Designing an antibody Fv against a Xenophilus polyhydroxyalkanoic acid system protein

The target is a polyhydroxyalkanoic acid system family protein from Xenophilus, possibly a single domain of it.

Target sequence: MSEIHIERPHNLGLPRARGVATQWMAQARERWGLQFEHEPAAAAATTSADGQEPEDRIRFGGMGAEGTVQVGATRFVVHLSLGGLMAALAPTVEEKMTRKLDALLVQEAAAGG

Starting Fv: VH: QVQLQQSGAELVRPGTSVKISCKASGYEFPFYATGWVKQRPGHGLEWIGDILMIIGLTNYNEKFKGKATLTADTSSSTAYMQLSSLTSEDSAVYFCATYNFSSMYWGQGTTLTVSS VL: DIQMTQSSSSFSVSLGDRTTITCKASEDIGRVLAWFQQKPGNAPRLLISGASFLQTGVPSRFSGSGSGKDYTLSITSLQTEDVATYYCQQTKPDLFTFGGGTKLEIK

Backbone model:
Amino acid sequence: MSEIHIERPHNLGLPRARGVATQWMAQARERWGLQFEHEPAAAAATTSADGQEPEDRIRFGGMGAEGTVQVGATRFVVHLSLGGLMAALAPTVEEKMTRKLDALLVQEAAAGG
Amino acid sequence: QVQLQQSGAELVRPGTSVKISCKASGYEFPFYATGWVKQRPGHGLEWIGDILMIIGLTNYNEKFKGKATLTADTSSSTAYMQLSSLTSEDSAVYFCATYNFSSMYWGQGTTLTVSS
Amino acid sequence: DIQMTQSSSSFSVSLGDRTTITCKASEDIGRVLAWFQQKPGNAPRLLISGASFLQTGVPSRFSGSGSGKDYTLSITSLQTEDVATYYCQQTKPDLFTFGGGTKLEIK
Repeated sequence: MSEIHIERPHNLGLPRARGVATQWMAQARERWGLQFEHEPAAAAATTSADGQEPEDRIRFGGMGAEGTVQVGATRFVVHLSLGGLMAALAPTVEEKMTRKLDALLVQEAAAGG
Repeated sequence: QVQLQQSGAELVRPGTSVKISCKASGYEFPFYATGWVKQRPGHGLEWIGDILMIIGLTNYNEKFKGKATLTADTSSSTAYMQLSSLTSEDSAVYFCATYNFSSMYWGQGTTLTVSS
Repeated sequence: DIQMTQSSSSFSVSLGDRTTITCKASEDIGRVLAWFQQKPGNAPRLLISGASFLQTGVPSRFSGSGSGKDYTLSITSLQTEDVATYYCQQTKPDLFTFGGGTKLEIK
């Protein structure tokens, strides 16, 4: 209920997906004040569950928020847990974060082909 | 920059009520909560409860239910805490603290003295 | 309620030393932990959120770490202005709770 899960497939490949992730995180930092750090390379560099290709793993959060972004060649996954009374805003936060991610994915697909 | 201004010190008699205010400025959006904290010498910091400013949703520490009542005026960005049936145990410094997903900002504190 | 324990109530430290302050939660809090500095007569000041995210304007000699139930605030090269009481706080959905505080004093 206070948990947010966003998963979006894409066909960008990892370099372009990283660009989208950078823009998404910049917007999240600006709008929500969230802070981001890459997880240790061993944890972040492990392949997906089926052993195919590496995904970046970025921790983010702040006061009463904790989450991760996984950036892969074919998908984005965002998990976020909200604490305190901010948890009551979870549907609004999920909608806004999803809408921004979708907009950036559409923008990147159109620009890069 | 976010700044919080609390109402001034109060000297009151036992059995009365008091209402402390906390005005926030510098937030662009009303997506924050205002919490209240009691500090007495030897007791550290105690979280009393909080109120989500945009919709007025409250959450109380069970210890303070019936003692504290939290309200908010979203249009003026002001939160209020009323303390009722005051006793000497209520003498303390009371802080408001606003928090969002990333940060917490504190008011300057309001000293309440309950004296016979 | 989640109880937060700071096992040391005070330390005597020398200027320039490295100091660590510990905080233990009664259950896993998922790194939703903040550290505050409070000097007498002042409101607390947020230093670190999310266990390790240093707040703007806080000197880089402060750092936070930990996961699960066990968390640490570190101060390298202690300065005179770092003499204060330090509190941890967990901010899970139900109820925020503070540790009892750890006061740093100069030898």

The site spans helical residues (R31, W32 and the stretch from L85 to K96), strand residues (including Q35 to E37, R59 to G62, A65 and E66) and loop residues such as G33, M63, G64 and G84. Antibody residues always carry VH or VL and are numbered sequentially along each chain; bare residue names are the target's.

Every structure and change in binding described here is calculated, not measured. Each variant is built on, and compared with, the best design so far, called the incumbent.

1. VH F31Y and I55Y with VL R31Y and V32F are predicted to be beneficial. VL R31 sat against R59, positive beside positive. The tyrosine removes that likely repulsion, lies against R59 and E66, and hydrogen-bonds to the E66 backbone. VL F32 extends the valine's G64 contact to M1, A65 and E66. VH Y31 settles against W32, L89 and T92, while VH Y55 only grazes the helix. The credit cannot be divided, and all four mutations enter the incumbent.

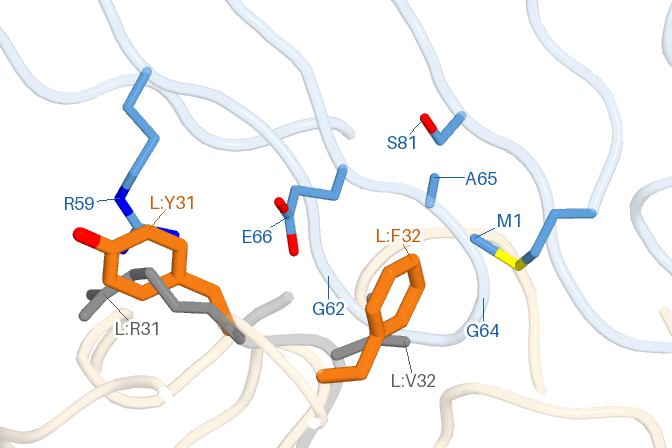
VL V32F and R31Y near R59, G64, A65 and E66, with old side chains gray, new ones orange and target residues blue. Here and below, any dashes link polar atoms that lie close in one sampled model; the text counts only contacts that most of the models share.

2. Combining VH Y55L, Y99Q and M104Y with VL K92Q gives a large predicted loss. VH L55 gains contact with A88 and L89, but VH position 99 trades M86 for M63, VH Y31 loses L89 and VH F29 loses R31. VH Y104 still meets M63, and VL position 92 stays peripheral. Weaker hydrophobic packing around M86 and L89 is a plausible cause.

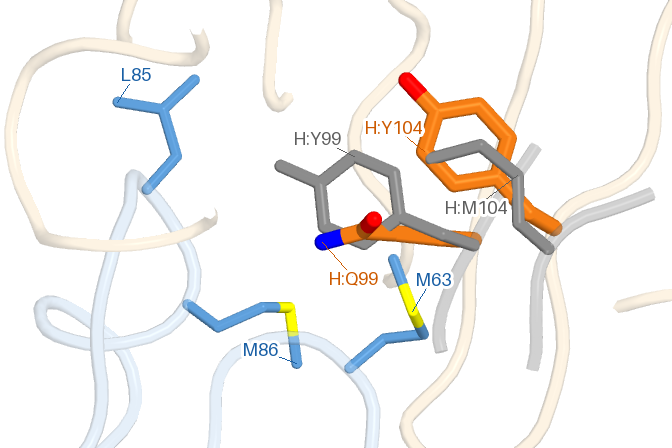
VH Y99Q and M104Y with M63, L85 and M86.

3. VH L52I scores below the incumbent. Isoleucine reaches L85 and L89 just as leucine does, and VH Y55 even gains A88, so the contacts do not explain the result. Leucine's shape may simply fit this helical surface better.

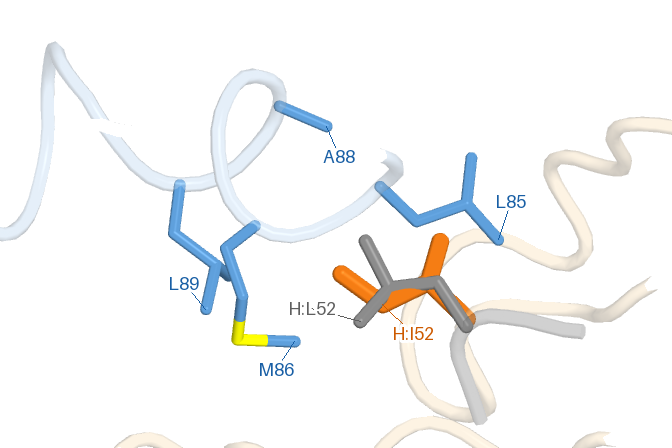
VH L52I beside L85, A88 and L89.

4. Predicted affinity falls with VH L52Y. The ring keeps L85 and L89 and adds A88, but three other contacts disappear: VH F29 with R31, VH F101 with V93 and VH M104 with M63. The extra bulk may shift the Fv, buying a local contact at the expense of distant ones.

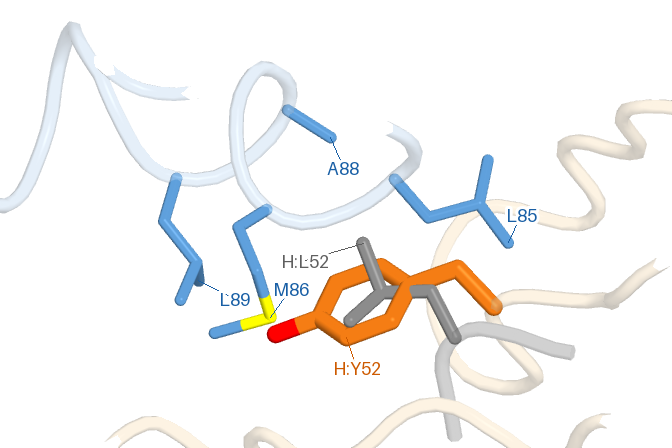
VH L52Y beside L85, A88 and L89.

5. VL S52R is predicted to be deleterious. The serine in CDR-L2 hydrogen-bonds to R59. Arginine forms a salt bridge with E37 instead, but brings its charge close to R59, and the backbone hydrogen bond from VL G50 to R59 goes too. The salt bridge apparently cannot pay for disturbing R59.

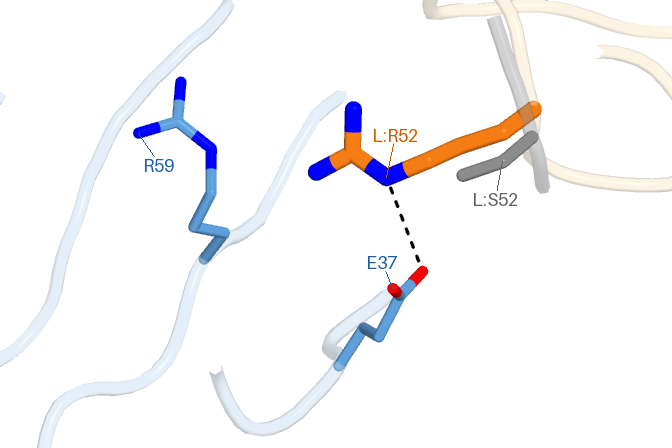
VL S52R with E37 and R59.

6. VH Y31L together with VL Y31Q, F32Q and A34E is strongly disfavored by the calculation. VH L31 keeps W32 but loses L89 and T92. The two glutamines only skim the strands that the rings covered, and the E66 backbone hydrogen bond is gone. VL E34 puts a charge against hydrophobic M63. Any of these could hurt, and gains elsewhere, including a hydrogen bond from VH N100 to the W32 backbone, do not compensate.

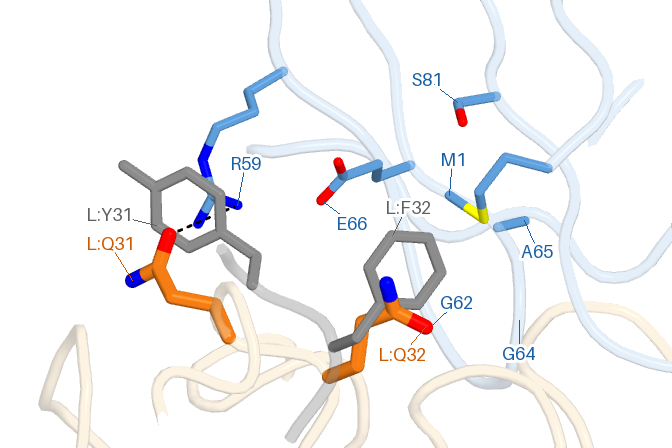
VL F32Q and Y31Q near R59, G64, A65 and E66.

7. With VH L57D and VL S52K, F53V and L54F, the design scores far below the incumbent. The complex cannot be modelled reliably, so only the old contacts offer clues. VL F53 spread across Q35 to E37 and R59 to G61, a surface valine could hardly cover. VL S52 and the VL L54 backbone supplied hydrogen bonds to R59 and Q35, while VH L57 lay loosely by L85 and A88.

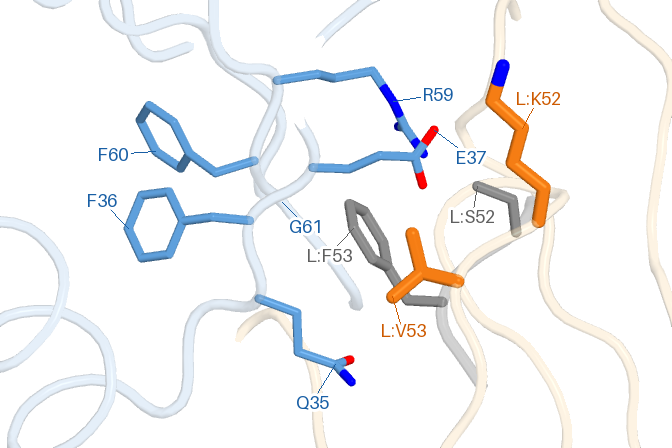
VL F53V and S52K near Q35, E37 and R59, with the variant laid onto the earlier design's pose.

8. VL F53Y alone brings a predicted loss. Tyrosine hydrogen-bonds to R59 and the F60 backbone, and a few VH contacts appear, but the ring no longer rests against Q35 and F36. Broad nonpolar coverage seems worth more here than added hydrogen bonds, which must also repay the cost of stripping water from the hydroxyl.

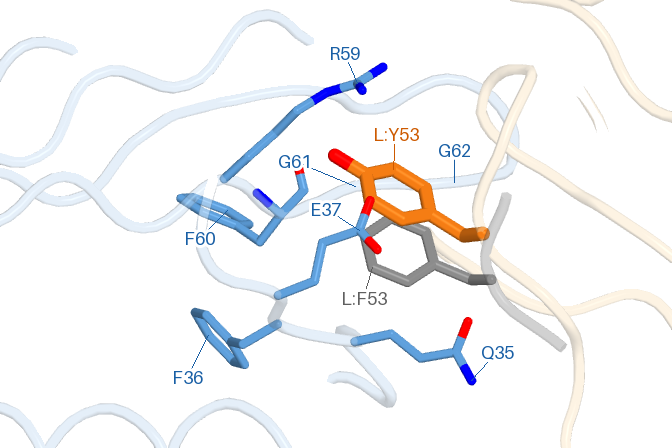
VL F53Y with Q35 to E37 and R59 to G62.

9. Predicted affinity falls sharply for VH I54F and S102G plus VL Y31S and S52T. No dependable binding arrangement emerges. The mutations remove the VL Y31 ring from R59 and E66, alter the serine bonded to R59, delete the VH S102 hydroxyl that bonded to the G33 backbone, and enlarge a residue at the edge of L89. Which matters most is unresolved.

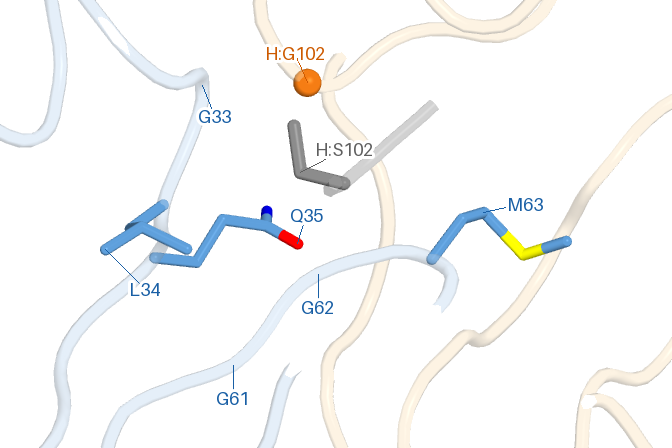
VH S102G near G33, L34 and M63.

10. The calculation strongly disfavors VH Y31L, Y99F, N100W and M104I. Tryptophan looks productive, lying against W32, M86 and L89 and hydrogen-bonding to the W32 backbone, where asparagine made little contact. However, VH position 31 loses W32 and VH F99 loosens from M86, while VH I104 keeps M63. The tryptophan may be displacing its neighbours from surface they already covered.

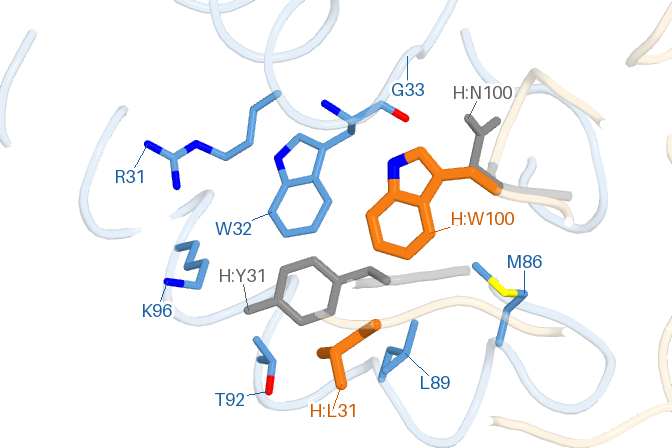
VH N100W and Y31L with W32, M86, L89 and T92.

11. VH L57Y and M104Y with VL S52A and T91V produce a large predicted loss. VH Y57 gains A88, and VH Y104 and VL V91 both still meet M63. The clearest casualty is the hydrogen bond to R59, which alanine cannot make. VH M104Y also featured in the large predicted loss of variant 2, so crowding around M63 is another suspect.

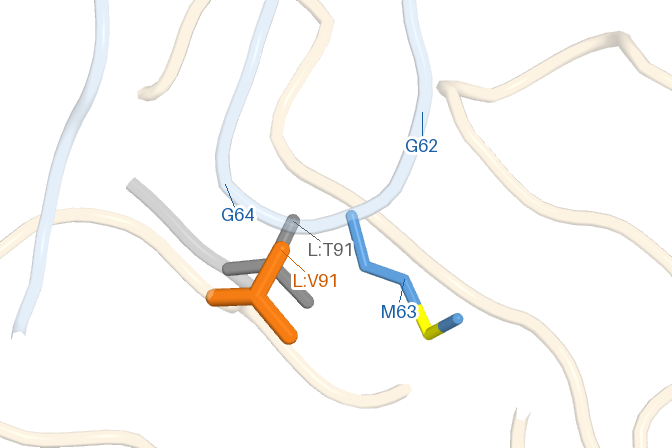
VL T91V beside G62, M63 and G64.

12. On its own, VL S52Y is predicted to be deleterious. The ring lies against R59, but the hydrogen bond is lost. As with arginine, a larger side chain seems a poor substitute for serine's short, well-placed hydroxyl.

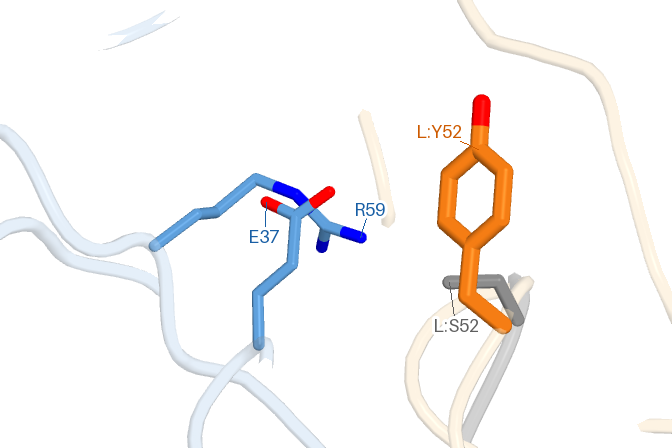
VL S52Y with E37 and R59.

13. VH F29I with VL F32L, S52V and L54K scores below the incumbent. Contacts thin out at every mutated position: VH I29 draws back from R31, VL L32 loses M1, and the hydrogen bonds from VL positions 52 and 54 to R59 and Q35 vanish. VL G50 also loses its bond to R59, and VL Y31 its side-chain contact with E66. The cost is probably spread among them.

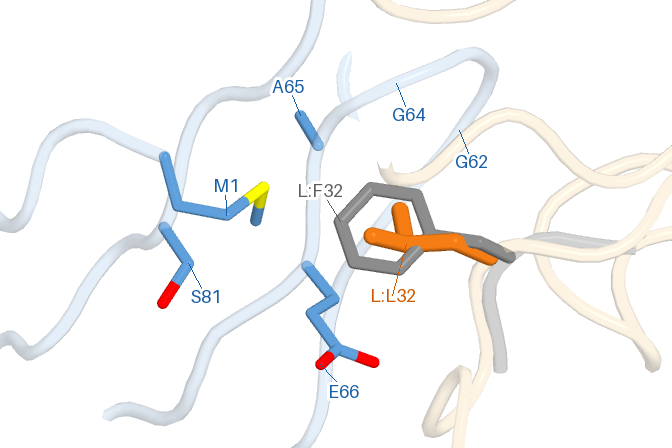
VL F32L near M1, G64, A65 and E66.

14. Predicted affinity drops steeply with VH F29Y and L52V plus VL Y31G and A34V. VH Y29 keeps R31 and VL V34 keeps M63, but the shorter VH V52 no longer reaches L89. Glycine at VL position 31 gives up all steady contact, and VL F53 loses F36. Lost coverage of both helix and strands is the likely explanation.

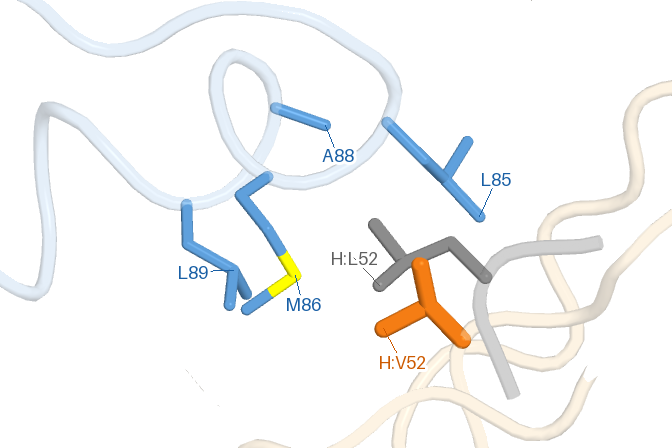
VH L52V beside L85, A88 and L89.

15. VH S102A is predicted to be neutral, and the incumbent stays. Alanine gives up the hydrogen bond to the G33 backbone but still sits against that residue. A small side chain appears sufficient at this point in CDR-H3, with or without a hydroxyl.

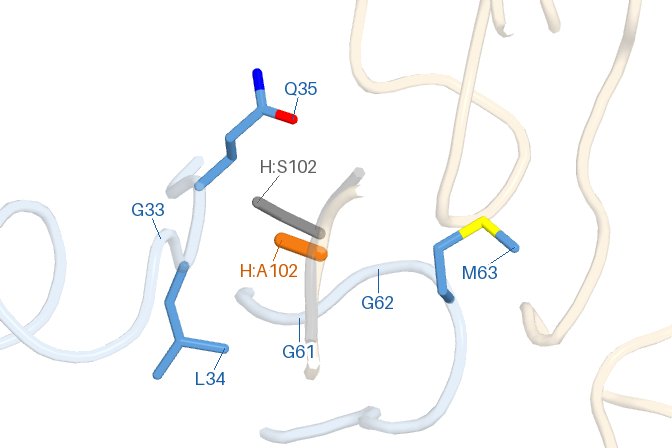
VH S102A near G33, L34 and M63.

16. VH N100D and S102A with VL T91N and D94E yield a predicted gain. The contacts offer no clear reason. VH D100 remains marginal to M63 and M86, VL E94 remains marginal to G84, VL N91 loosens from M63, and VH F29 loses R31. Since VH S102A was neutral alone, the benefit probably involves the other mutations or their combination. All four are carried forward.

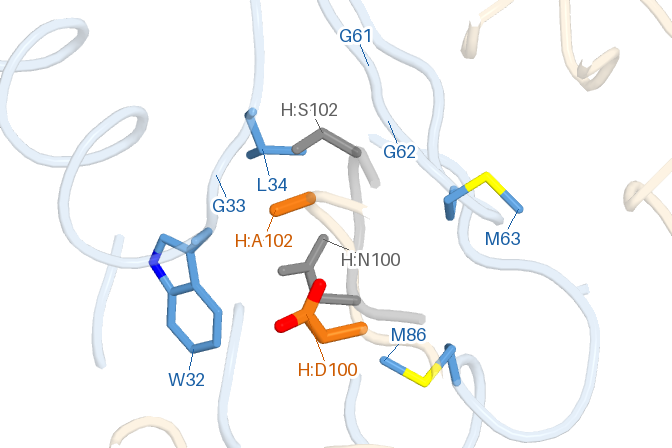
VH S102A and N100D near W32, G33, M63 and M86.

17. VL P93A is favored by the calculation and joins the incumbent. Neither proline nor alanine does more than brush G84, but the neighbours change: VL N91 closes against G64, and VL K92 forms a backbone-to-backbone hydrogen bond with G84. Removing proline's constraint probably lets CDR-L3 settle closer to the target.

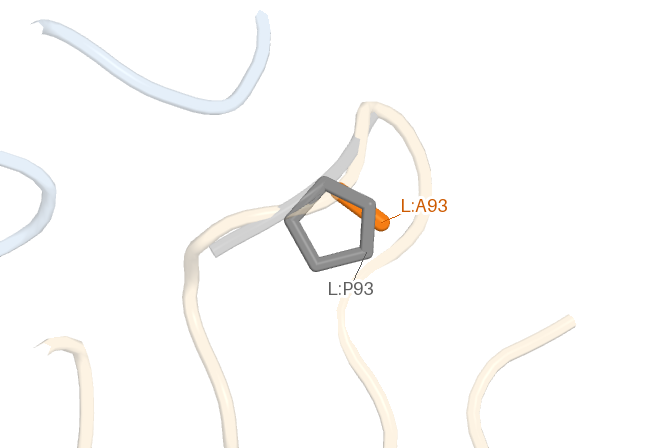
VL P93A, with no target residue close enough to be drawn.

18. VH D50F leaves predicted affinity about level and is not kept. Phenylalanine meets L85 as aspartate did, and would seem the more natural partner for a leucine. VH A33 gains L85, VH Y55 gains A88, and VH Y99 hydrogen-bonds to the L85 backbone. But VH L52 loses L85 and VH Y31 loses L89 and T92, so the changes appear to cancel.

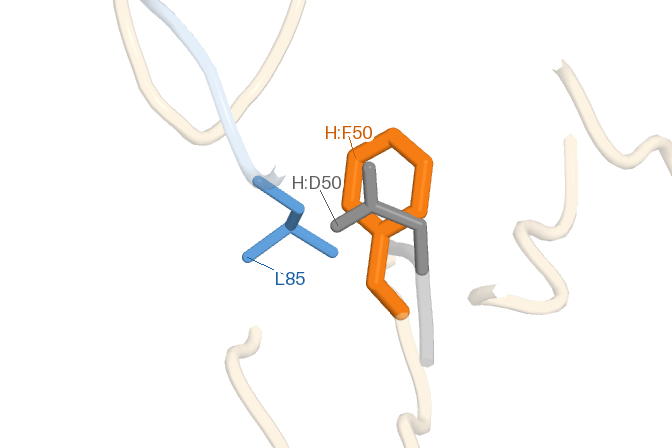
VH D50F beside L85.

The best design overall is variant 17, which carries VH F31Y, I55Y, N100D and S102A and VL R31Y, V32F, T91N, P93A and D94E. Its predicted binding is far better than that of the starting Fv, and its interface is modelled with confidence.

Final Fv: VH: QVQLQQSGAELVRPGTSVKISCKASGYEFPYYATGWVKQRPGHGLEWIGDILMIYGLTNYNEKFKGKATLTADTSSSTAYMQLSSLTSEDSAVYFCATYDFASMYWGQGTTLTVSS VL: DIQMTQSSSSFSVSLGDRTTITCKASEDIGYFLAWFQQKPGNAPRLLISGASFLQTGVPSRFSGSGSGKDYTLSITSLQTEDVATYYCQQNKAELFTFGGGTKLEIK

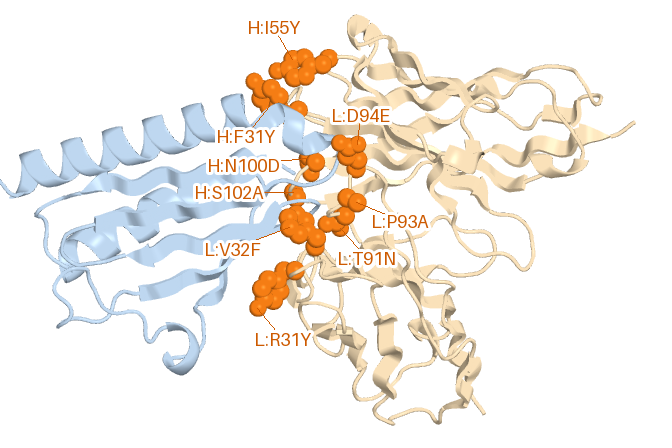
The final complex, with the target pale blue, the Fv pale orange and side chains that differ from the start as orange spheres.

On the helical side, the predictions favor well-fitted hydrophobic coverage. VH F101, never mutated, contacts W32, A65, L82, M86 and V93 and pairs its backbone with M63. VH Y31 covers W32, L89 and T92, and VH Y99 meets M86. Leucine is preferred over isoleucine or tyrosine at VH position 52, against L85 and L89, while either serine or alanine serves at VH position 102.

On the strands, they favor aromatic rings at VL positions 31 and 32, though the evidence comes from combined mutations, and phenylalanine over tyrosine at VL position 53. R59 is best served by its hydrogen bonds with VL S52 and the VL G50 backbone. M63 is surrounded by VH M104 and VL A34, L46 and S49, and no variant altering the first two was favored. In CDR-L3, alanine is preferred to proline at VL position 93, apparently because it helps neighbouring residues reach G64 and G84.

The predictions argue against positive charge beside R59, bulky replacements for VL S52, and shrinking the rings that cover the site. They also caution against adding a salt bridge, hydrogen bond or larger side chain when it costs the contacts around it.